# Reshaping a nanobody interface on a MerR family regulator

The binder covers a surface of helices and adjoining loop on a MerR family transcriptional regulator from Microbacteriaceae, possibly a single domain of it. The loop offers backbone groups for hydrogen bonding, while the helices mix hydrophobic and charged side chains. Every structure and outcome here is computed, and none comes from measurement.

Target sequence: MTASLVLALPPRLDLGMVAAASGVHPDLVRRFVDLGLVSARRDDSGRLWFSPAAPGLVRRIVRLHADLSLNYTAVALVIDLLDRIDVLENRRWALR

Starting nanobody: EVQLVESGGGLVQPGRSLTLSCAASGFILNGYRMGWYRQAPGKQRELVAAIKIILTDYADSVKGRFTISRDNAKNSIYLQMNSLRPEDTALYYCARLEGTLGGGGDPVWGQGTQVTVSS

This is the structural model for those sequences.
Amino acid sequence: MTASLVLALPPRLDLGMVAAASGVHPDLVRRFVDLGLVSARRDDSGRLWFSPAAPGLVRRIVRLHADLSLNYTAVALVIDLLDRIDVLENRRWALR
Amino acid sequence: EVQLVESGGGLVQPGRSLTLSCAASGFILNGYRMGWYRQAPGKQRELVAAIKIILTDYADSVKGRFTISRDNAKNSIYLQMNSLRPEDTALYYCARLEGTLGGGGDPVWGQGTQVTVSS
Repeated sequence: MTASLVLALPPRLDLGMVAAASGVHPDLVRRFVDLGLVSARRDDSGRLWFSPAAPGLVRRIVRLHADLSLNYTAVALVIDLLDRIDVLENRRWALR
Repeated sequence: EVQLVESGGGLVQPGRSLTLSCAASGFILNGYRMGWYRQAPGKQRELVAAIKIILTDYADSVKGRFTISRDNAKNSIYLQMNSLRPEDTALYYCARLEGTLGGGGDPVWGQGTQVTVSS
């Protein structure tokens, strides 16, 4: 059986890739990391890395801010509440 | 490389206080749900407190006595434990839980720091 070495795509993007895929300036992505709105890993050189889901999240944050007139603190609360709902729904299901 | 290092455990008398610290490296702590768990001998590991951007959670047994906090500049979380009781005796673990919208994969655990509350 051949090992699955072929085309194991790393599930990560750098800052520039996220910004380009999101249609925003890299400074805005950095700001979202600093605010805790977007999760990032940091390698030994200090470079940031993101999951492939990050561009979609960045676009959602921008839409919540722009379309609903929510400042980024309010966006953070919305995101925390959505994540809590997922945990509660999955945790409740998993306990059954 | 993602690492969590706990410190601040020790032996204390009932009614006293301790502060636990957890220093994170390899990721930006702000953006992940972070937690303190504890495990007493012969028992299952249980959540003590958790924090993300805004919201915090506490086990019923520690509400009003323990406080979780975050210092983004130090990439660290803390657990202030007041009014300690013998039943708080356990190995306390720092954990990185899910990132925003469930990102970040499986939990990452520290090595743990022992808290012993005894006369």

Numbering runs sequentially along each chain and follows no antibody scheme. At the start, the binder's CDR1 lies along target V33 to R42, CDR2 meets the helix around target D80, and CDR3 reaches target S39, L57 and D83. Each variant is built on and compared with the baseline, the best design so far.

## CDR3 and CDR1 on either side of the target loop

With L101→Y in CDR3, predicted binding is weaker. The leucine rests against target L57 and R60, with its backbone hydrogen-bonded to D83. Tyrosine keeps L57 but turns toward target S51, A53 and A54, which apparently does not repay the loss of R60 and D83.

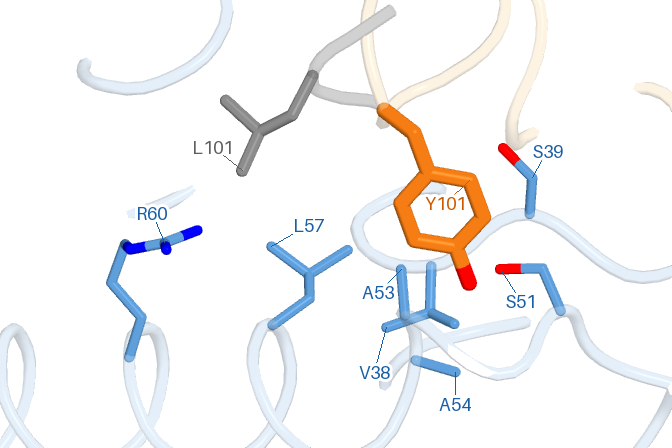
L101→Y is shown near target S51, A53, A54, L57 and R60, with the old side chain gray, the new one orange and target residues blue. Only one of the repeated predictions is pictured each time, with dashes for its possible hydrogen bonds; the text counts only contacts that most of the models share.

The CDR1 mutation F27→M makes predicted binding stronger. Phenylalanine only grazes target A40, R41 and R42, and methionine has no lasting contact. Nearby, binder Y32 gains a hydrogen bond to target A40, while binder G26 and I28 lose backbone bonds to the target. This exchange does not clearly explain the gain. M27 enters the baseline.

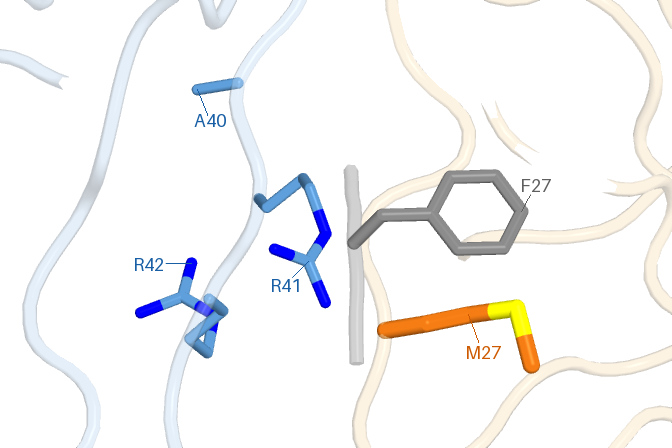
F27→M is shown beside target A40, R41 and R42.

Combining G31→S/I53→L sends computed binding sharply down. Serine adds a hydrogen bond to target S39, which glycine only brushed, but binder Y32 loses its hold on target A40. In CDR2, leucine keeps target G36, A76 and D80 while giving up L37 and I79. Either mutation could be responsible.

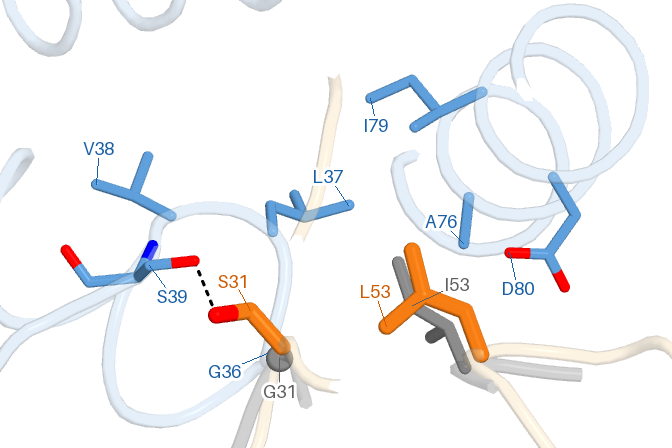
G31→S/I53→L is shown with target G36, L37, S39, A76, I79 and D80.

G26→K/G31→Y is predicted to destabilize the complex greatly. Neither glycine has much contact in the baseline, and the variant cannot be placed reliably on the target. A tyrosine may crowd the loop at target G36 and S39, though its effect cannot be separated from the lysine's.

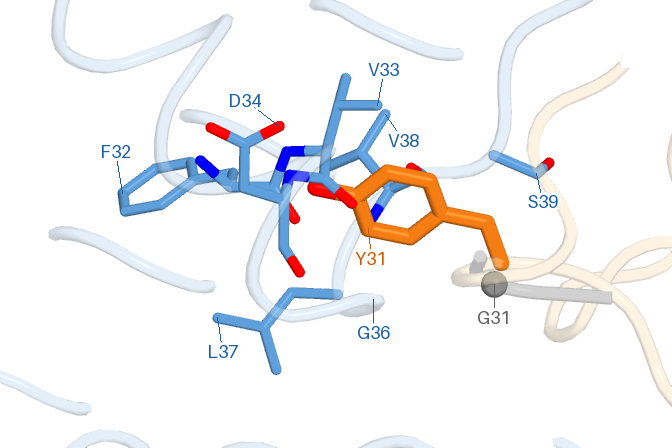
G31→Y is laid onto the baseline pose beside target F32 through S39.

## The charged helix around target D83

For K52→R/T100→S, predicted binding is improved, and the pose shifts. Arginine retains the lysine's contact with target D80 and its salt bridge to D83, and also lies against R84 despite their like charges. Binder position 100 leaves target S39 to hydrogen-bond with D83 and touch D86. Binder L55 and T56 also gain contacts with target R84. Fuller engagement of this helix may explain the gain, but neither mutation can be credited alone. Both are carried forward.

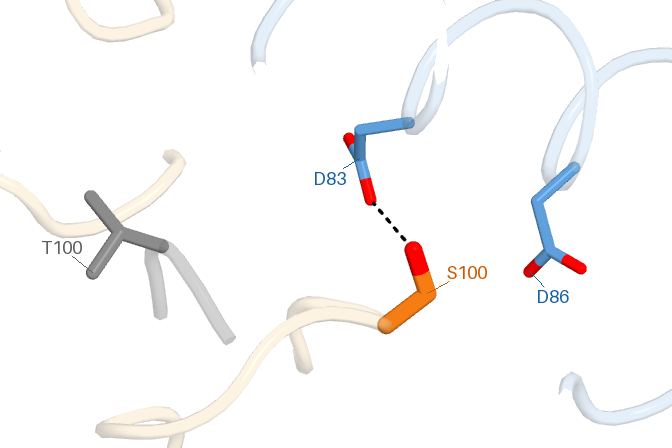
T100→S is shown near target D83 and D86, with the old binder laid onto the new pose.

## Side chains facing target A40 and L81

Y32→H leaves predicted binding essentially unchanged. Either ring leans on target S39, suggesting that this contact does not specifically need tyrosine. Binder R33 gains a salt bridge to target D83, and binder R33 and A50 meet target W93, without a net benefit. The baseline keeps Y32.

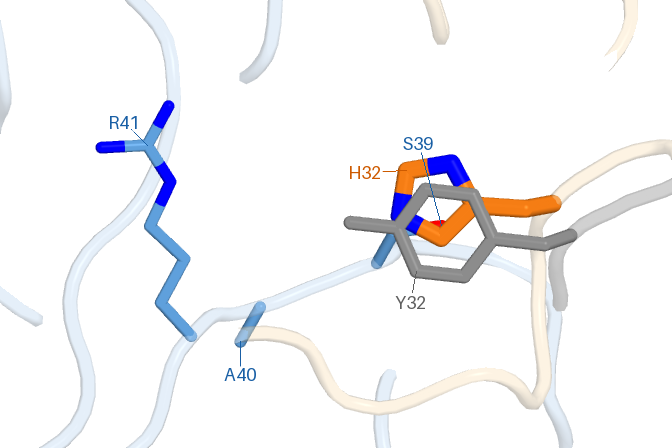
Y32→H is shown with target S39, A40 and R41.

After I28→T, predicted binding is much weaker. Threonine preserves the backbone pairing with target A40 and even adds a side-chain hydrogen bond there, but it loses the isoleucine's contact with R42. Binder N30 also trades its bond to target D34 for one to V33. The likely lesson is that an added polar contact does not replace hydrophobic bulk at this site.

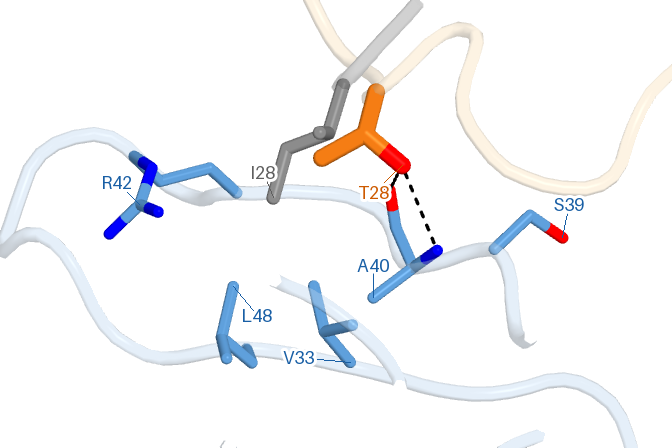
I28→T is shown among target V33, S39, A40, R42 and L48.

Computed binding falls steeply with L55→W. The leucine fits among target L77, D80, L81 and R84 while its backbone bonds to D80. No dependable arrangement emerges for the tryptophan variant, plausibly because the large, rigid ring cannot fit the same stretch of helix.

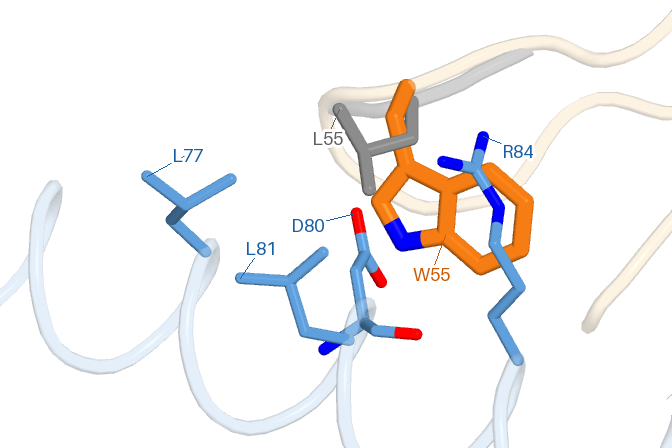
L55→W is laid onto the baseline pose beside target L77, D80, L81 and R84.

The reversal M27→F is predicted to stabilize the complex. Both side chains merely skim the target, but binder G26 regains its backbone bond to target R42, and binder I28 again reaches target V33. Binder R33 gains a salt bridge to target D80, while binder R52 and S100 lose side-chain bonds to target D83. Since the opposite mutation helped earlier, the preference here seems indirect and dependent on the rest of the binder. F27 returns to the baseline.

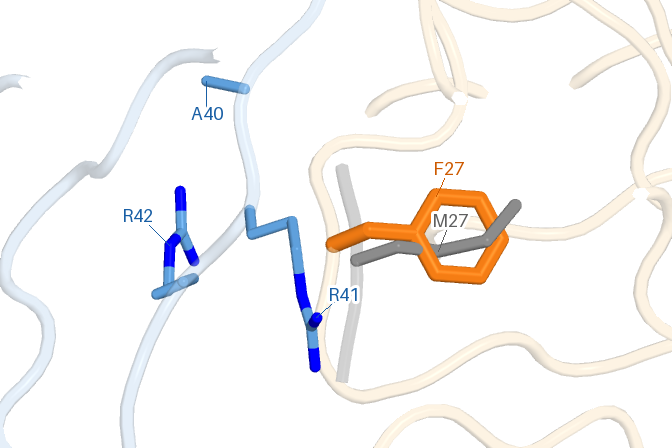
M27→F is shown beside target A40, R41 and R42.

## The helical faces and the loop at target G36

With S100→V/L101→R, predicted binding is greatly reduced. Valine adds contact with target I79 but lacks the serine's hydrogen bond to L37. Arginine forms salt bridges with target D83 and D86, losing the leucine's R60 contact and backbone bond to D83. Meanwhile, binder R33 loses its bridges to target D80 and D83, so the new charge pairs may come at the expense of existing ones.

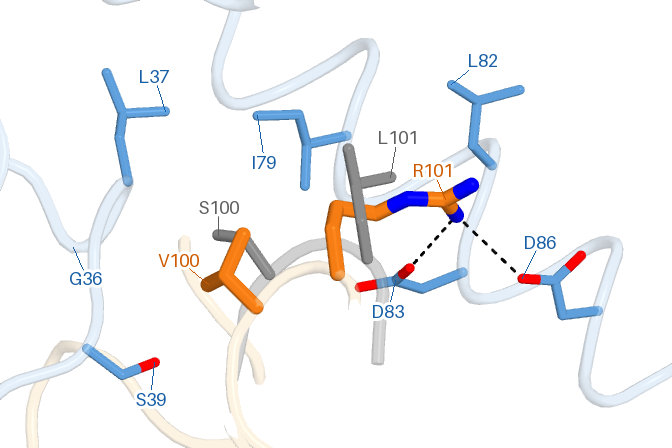
S100→V/L101→R is shown with target L37, S39, I79, L82, D83 and D86.

I53→V lowers computed binding. Valine, one carbon smaller, keeps target G36, A76 and the backbone bond to D80, but no longer presses against L37 or D80. Binder R33 also loses its salt bridges and its contact with target W93. The smaller side chain probably underfills the space between loop and helix.

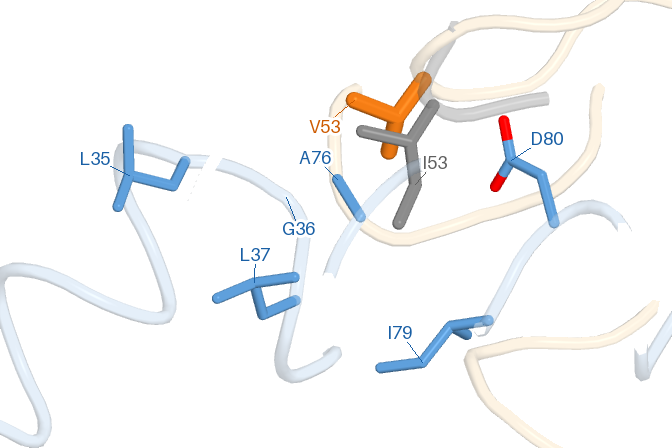
I53→V is shown among target G36, L37, A76, I79 and D80.

Predicted binding is weaker for I54→V/L101→Y. Valine holds target A76 and L77 but loses T73. Tyrosine sits against target L82 and D83, abandoning L57, R60 and I79. The result agrees with the earlier tyrosine variant, although the valine may share the cost.

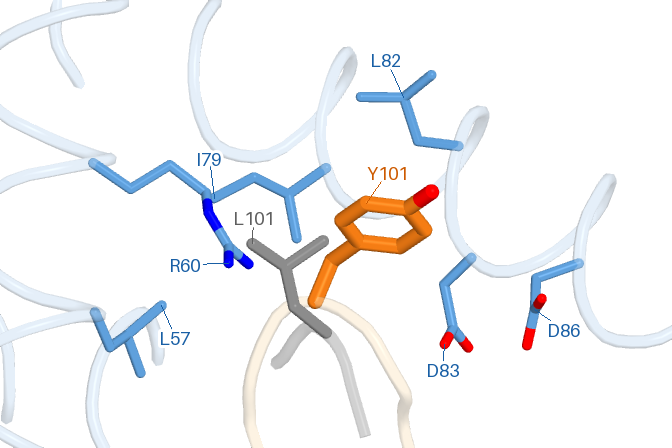
L101→Y is shown with target L57, R60, I79, L82, D83 and D86.

N30→F is predicted to destabilize the complex severely. Asparagine hydrogen-bonds to the backbone of target D34 and lies against G36, whereas the variant has no trustworthy pose. Phenylalanine cannot make that bond, and its bulk may be hard to accommodate so near the target's main chain.

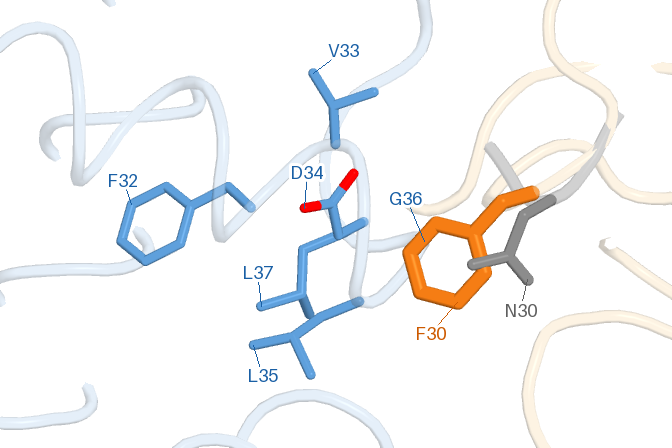
N30→F is laid onto the baseline pose beside target F32 through L37.

With L101→V, computed binding goes down. Valine touches target A54 and L57 but misses R60, I79 and L82, and the backbone bond to D83 disappears. Leucine seems to have the length and shape needed to span the two helices.

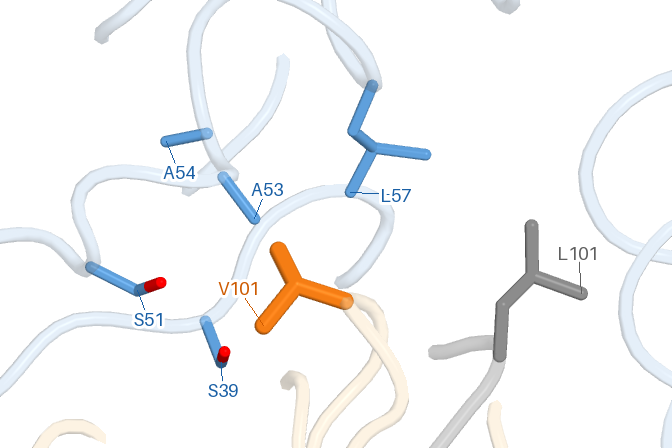
L101→V is shown near target S39, S51, A53, A54 and L57, with the old binder laid onto the new pose.

On its own, I53→L reduces predicted binding. Leucine retains target G36, L37, A76 and the backbone bond to D80, yet loses close packing against D80. Neighboring binder I54 also lets go of target T73. Because leucine and isoleucine are the same size, the branching pattern appears to matter as well as volume.

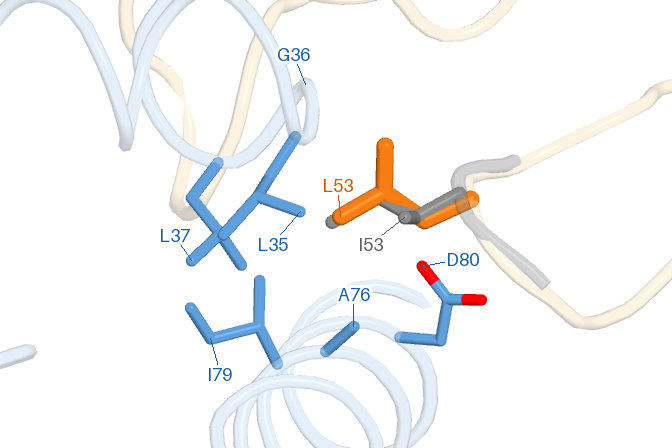
I53→L is shown among target G36, L37, A76, I79 and D80.

The pair L55→Y/L101→Y makes predicted binding far weaker and shifts the pose. Binder Y55 hydrogen-bonds to target R84 but leaves the hydrophobic L77 and L81. Binder Y101 moves toward target V38, S39 and S51, away from I79, L82 and D83. Both rings find new partners, which apparently fail to make up for the leucines' contacts.

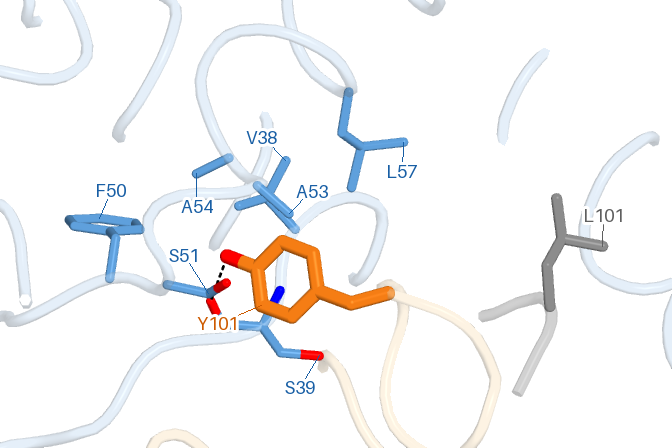
L101→Y is shown near target V38, S39, S51, A53, A54 and L57, with the old binder laid onto the new pose.

## CDR1 along the target backbone

Predicted binding stays about level with N30→S. Serine bonds to the backbone of target V33 in place of D34 and drops the G36 contact. Taken with the phenylalanine variant, this suggests that a small hydrogen-bonding side chain is sufficient. The baseline retains N30.

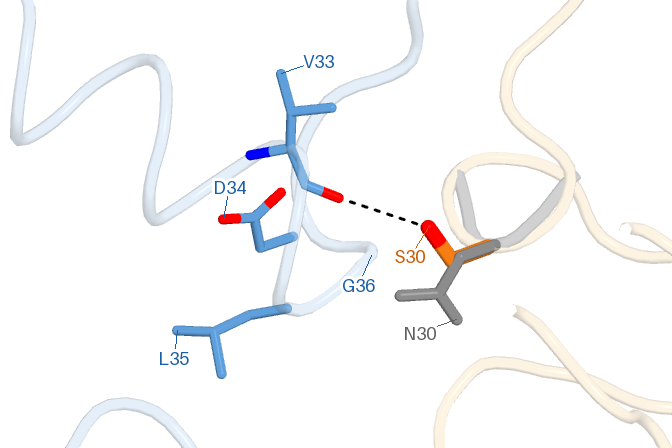
N30→S is shown beside target V33, D34, L35 and G36.

G31→Q brings a large drop in computed binding. Glutamine keeps the backbone bond to target S39, rests against that residue and adds a bond to A40. However, binder G26 and I28 lose their backbone pairing with target R42 and A40, and I28 leaves target V33. A side chain here may disturb how the rest of CDR1 sits, consistent with the other variants that replace this glycine.

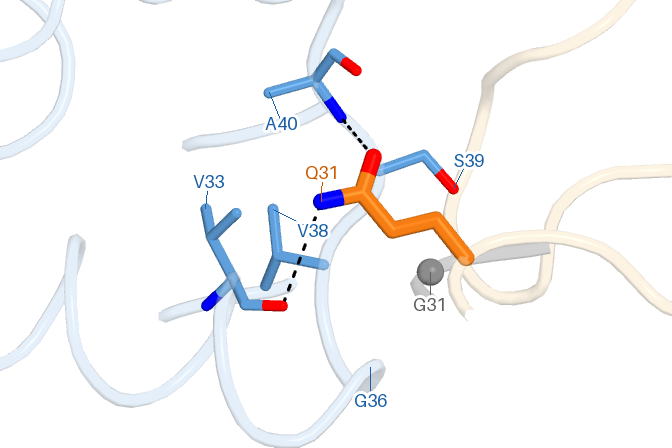
G31→Q is shown with target V33, G36, V38, S39 and A40.

## The whole interface

The best design carries K52→R/T100→S, with position 27 back at its original phenylalanine. Its predicted binding is much stronger than that of the starting nanobody, and its interface is modelled with confidence. The contact surface now extends to target W93, met by binder R33, Y37, A50, R52, L97 and E98, and to target R92, which forms a salt bridge with binder E98.

Final nanobody: EVQLVESGGGLVQPGRSLTLSCAASGFILNGYRMGWYRQAPGKQRELVAAIRIILTDYADSVKGRFTISRDNAKNSIYLQMNSLRPEDTALYYCARLEGSLGGGGDPVWGQGTQVTVSS

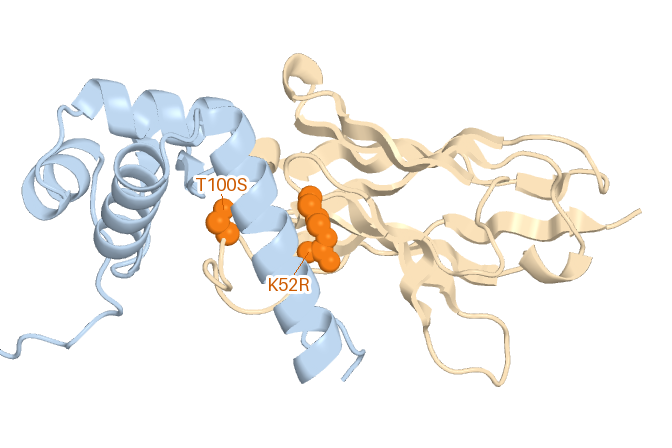
The final complex is shown with the target pale blue, the binder pale orange and the side chains of K52→R/T100→S as orange spheres.

On this target's helices, the predictions favor aliphatic side chains of particular shapes. Binder I53, I54 and L55 cover the helix around target D80 while bonding to that residue through their backbones, and binder L101 links target L57 to I79 and L82. Near the charged residues, the predictions favor binder R52 and S100 as a pair, in a pose where binder R33 meets target D80 and D83 and binder D57 meets target R84.

Along the target loop, they favor a hydrophobic binder I28, a small polar residue such as asparagine or serine at 30, and glycine at 31. Position 32 accepts tyrosine or histidine, and position 27 depends on context. They disfavor aromatic rings at binder positions 30, 55 and 101, valine at 53 or 101, and leucine at 53. New hydrogen bonds or salt bridges are no assurance of stronger predicted binding when existing packing or backbone pairing is lost in exchange.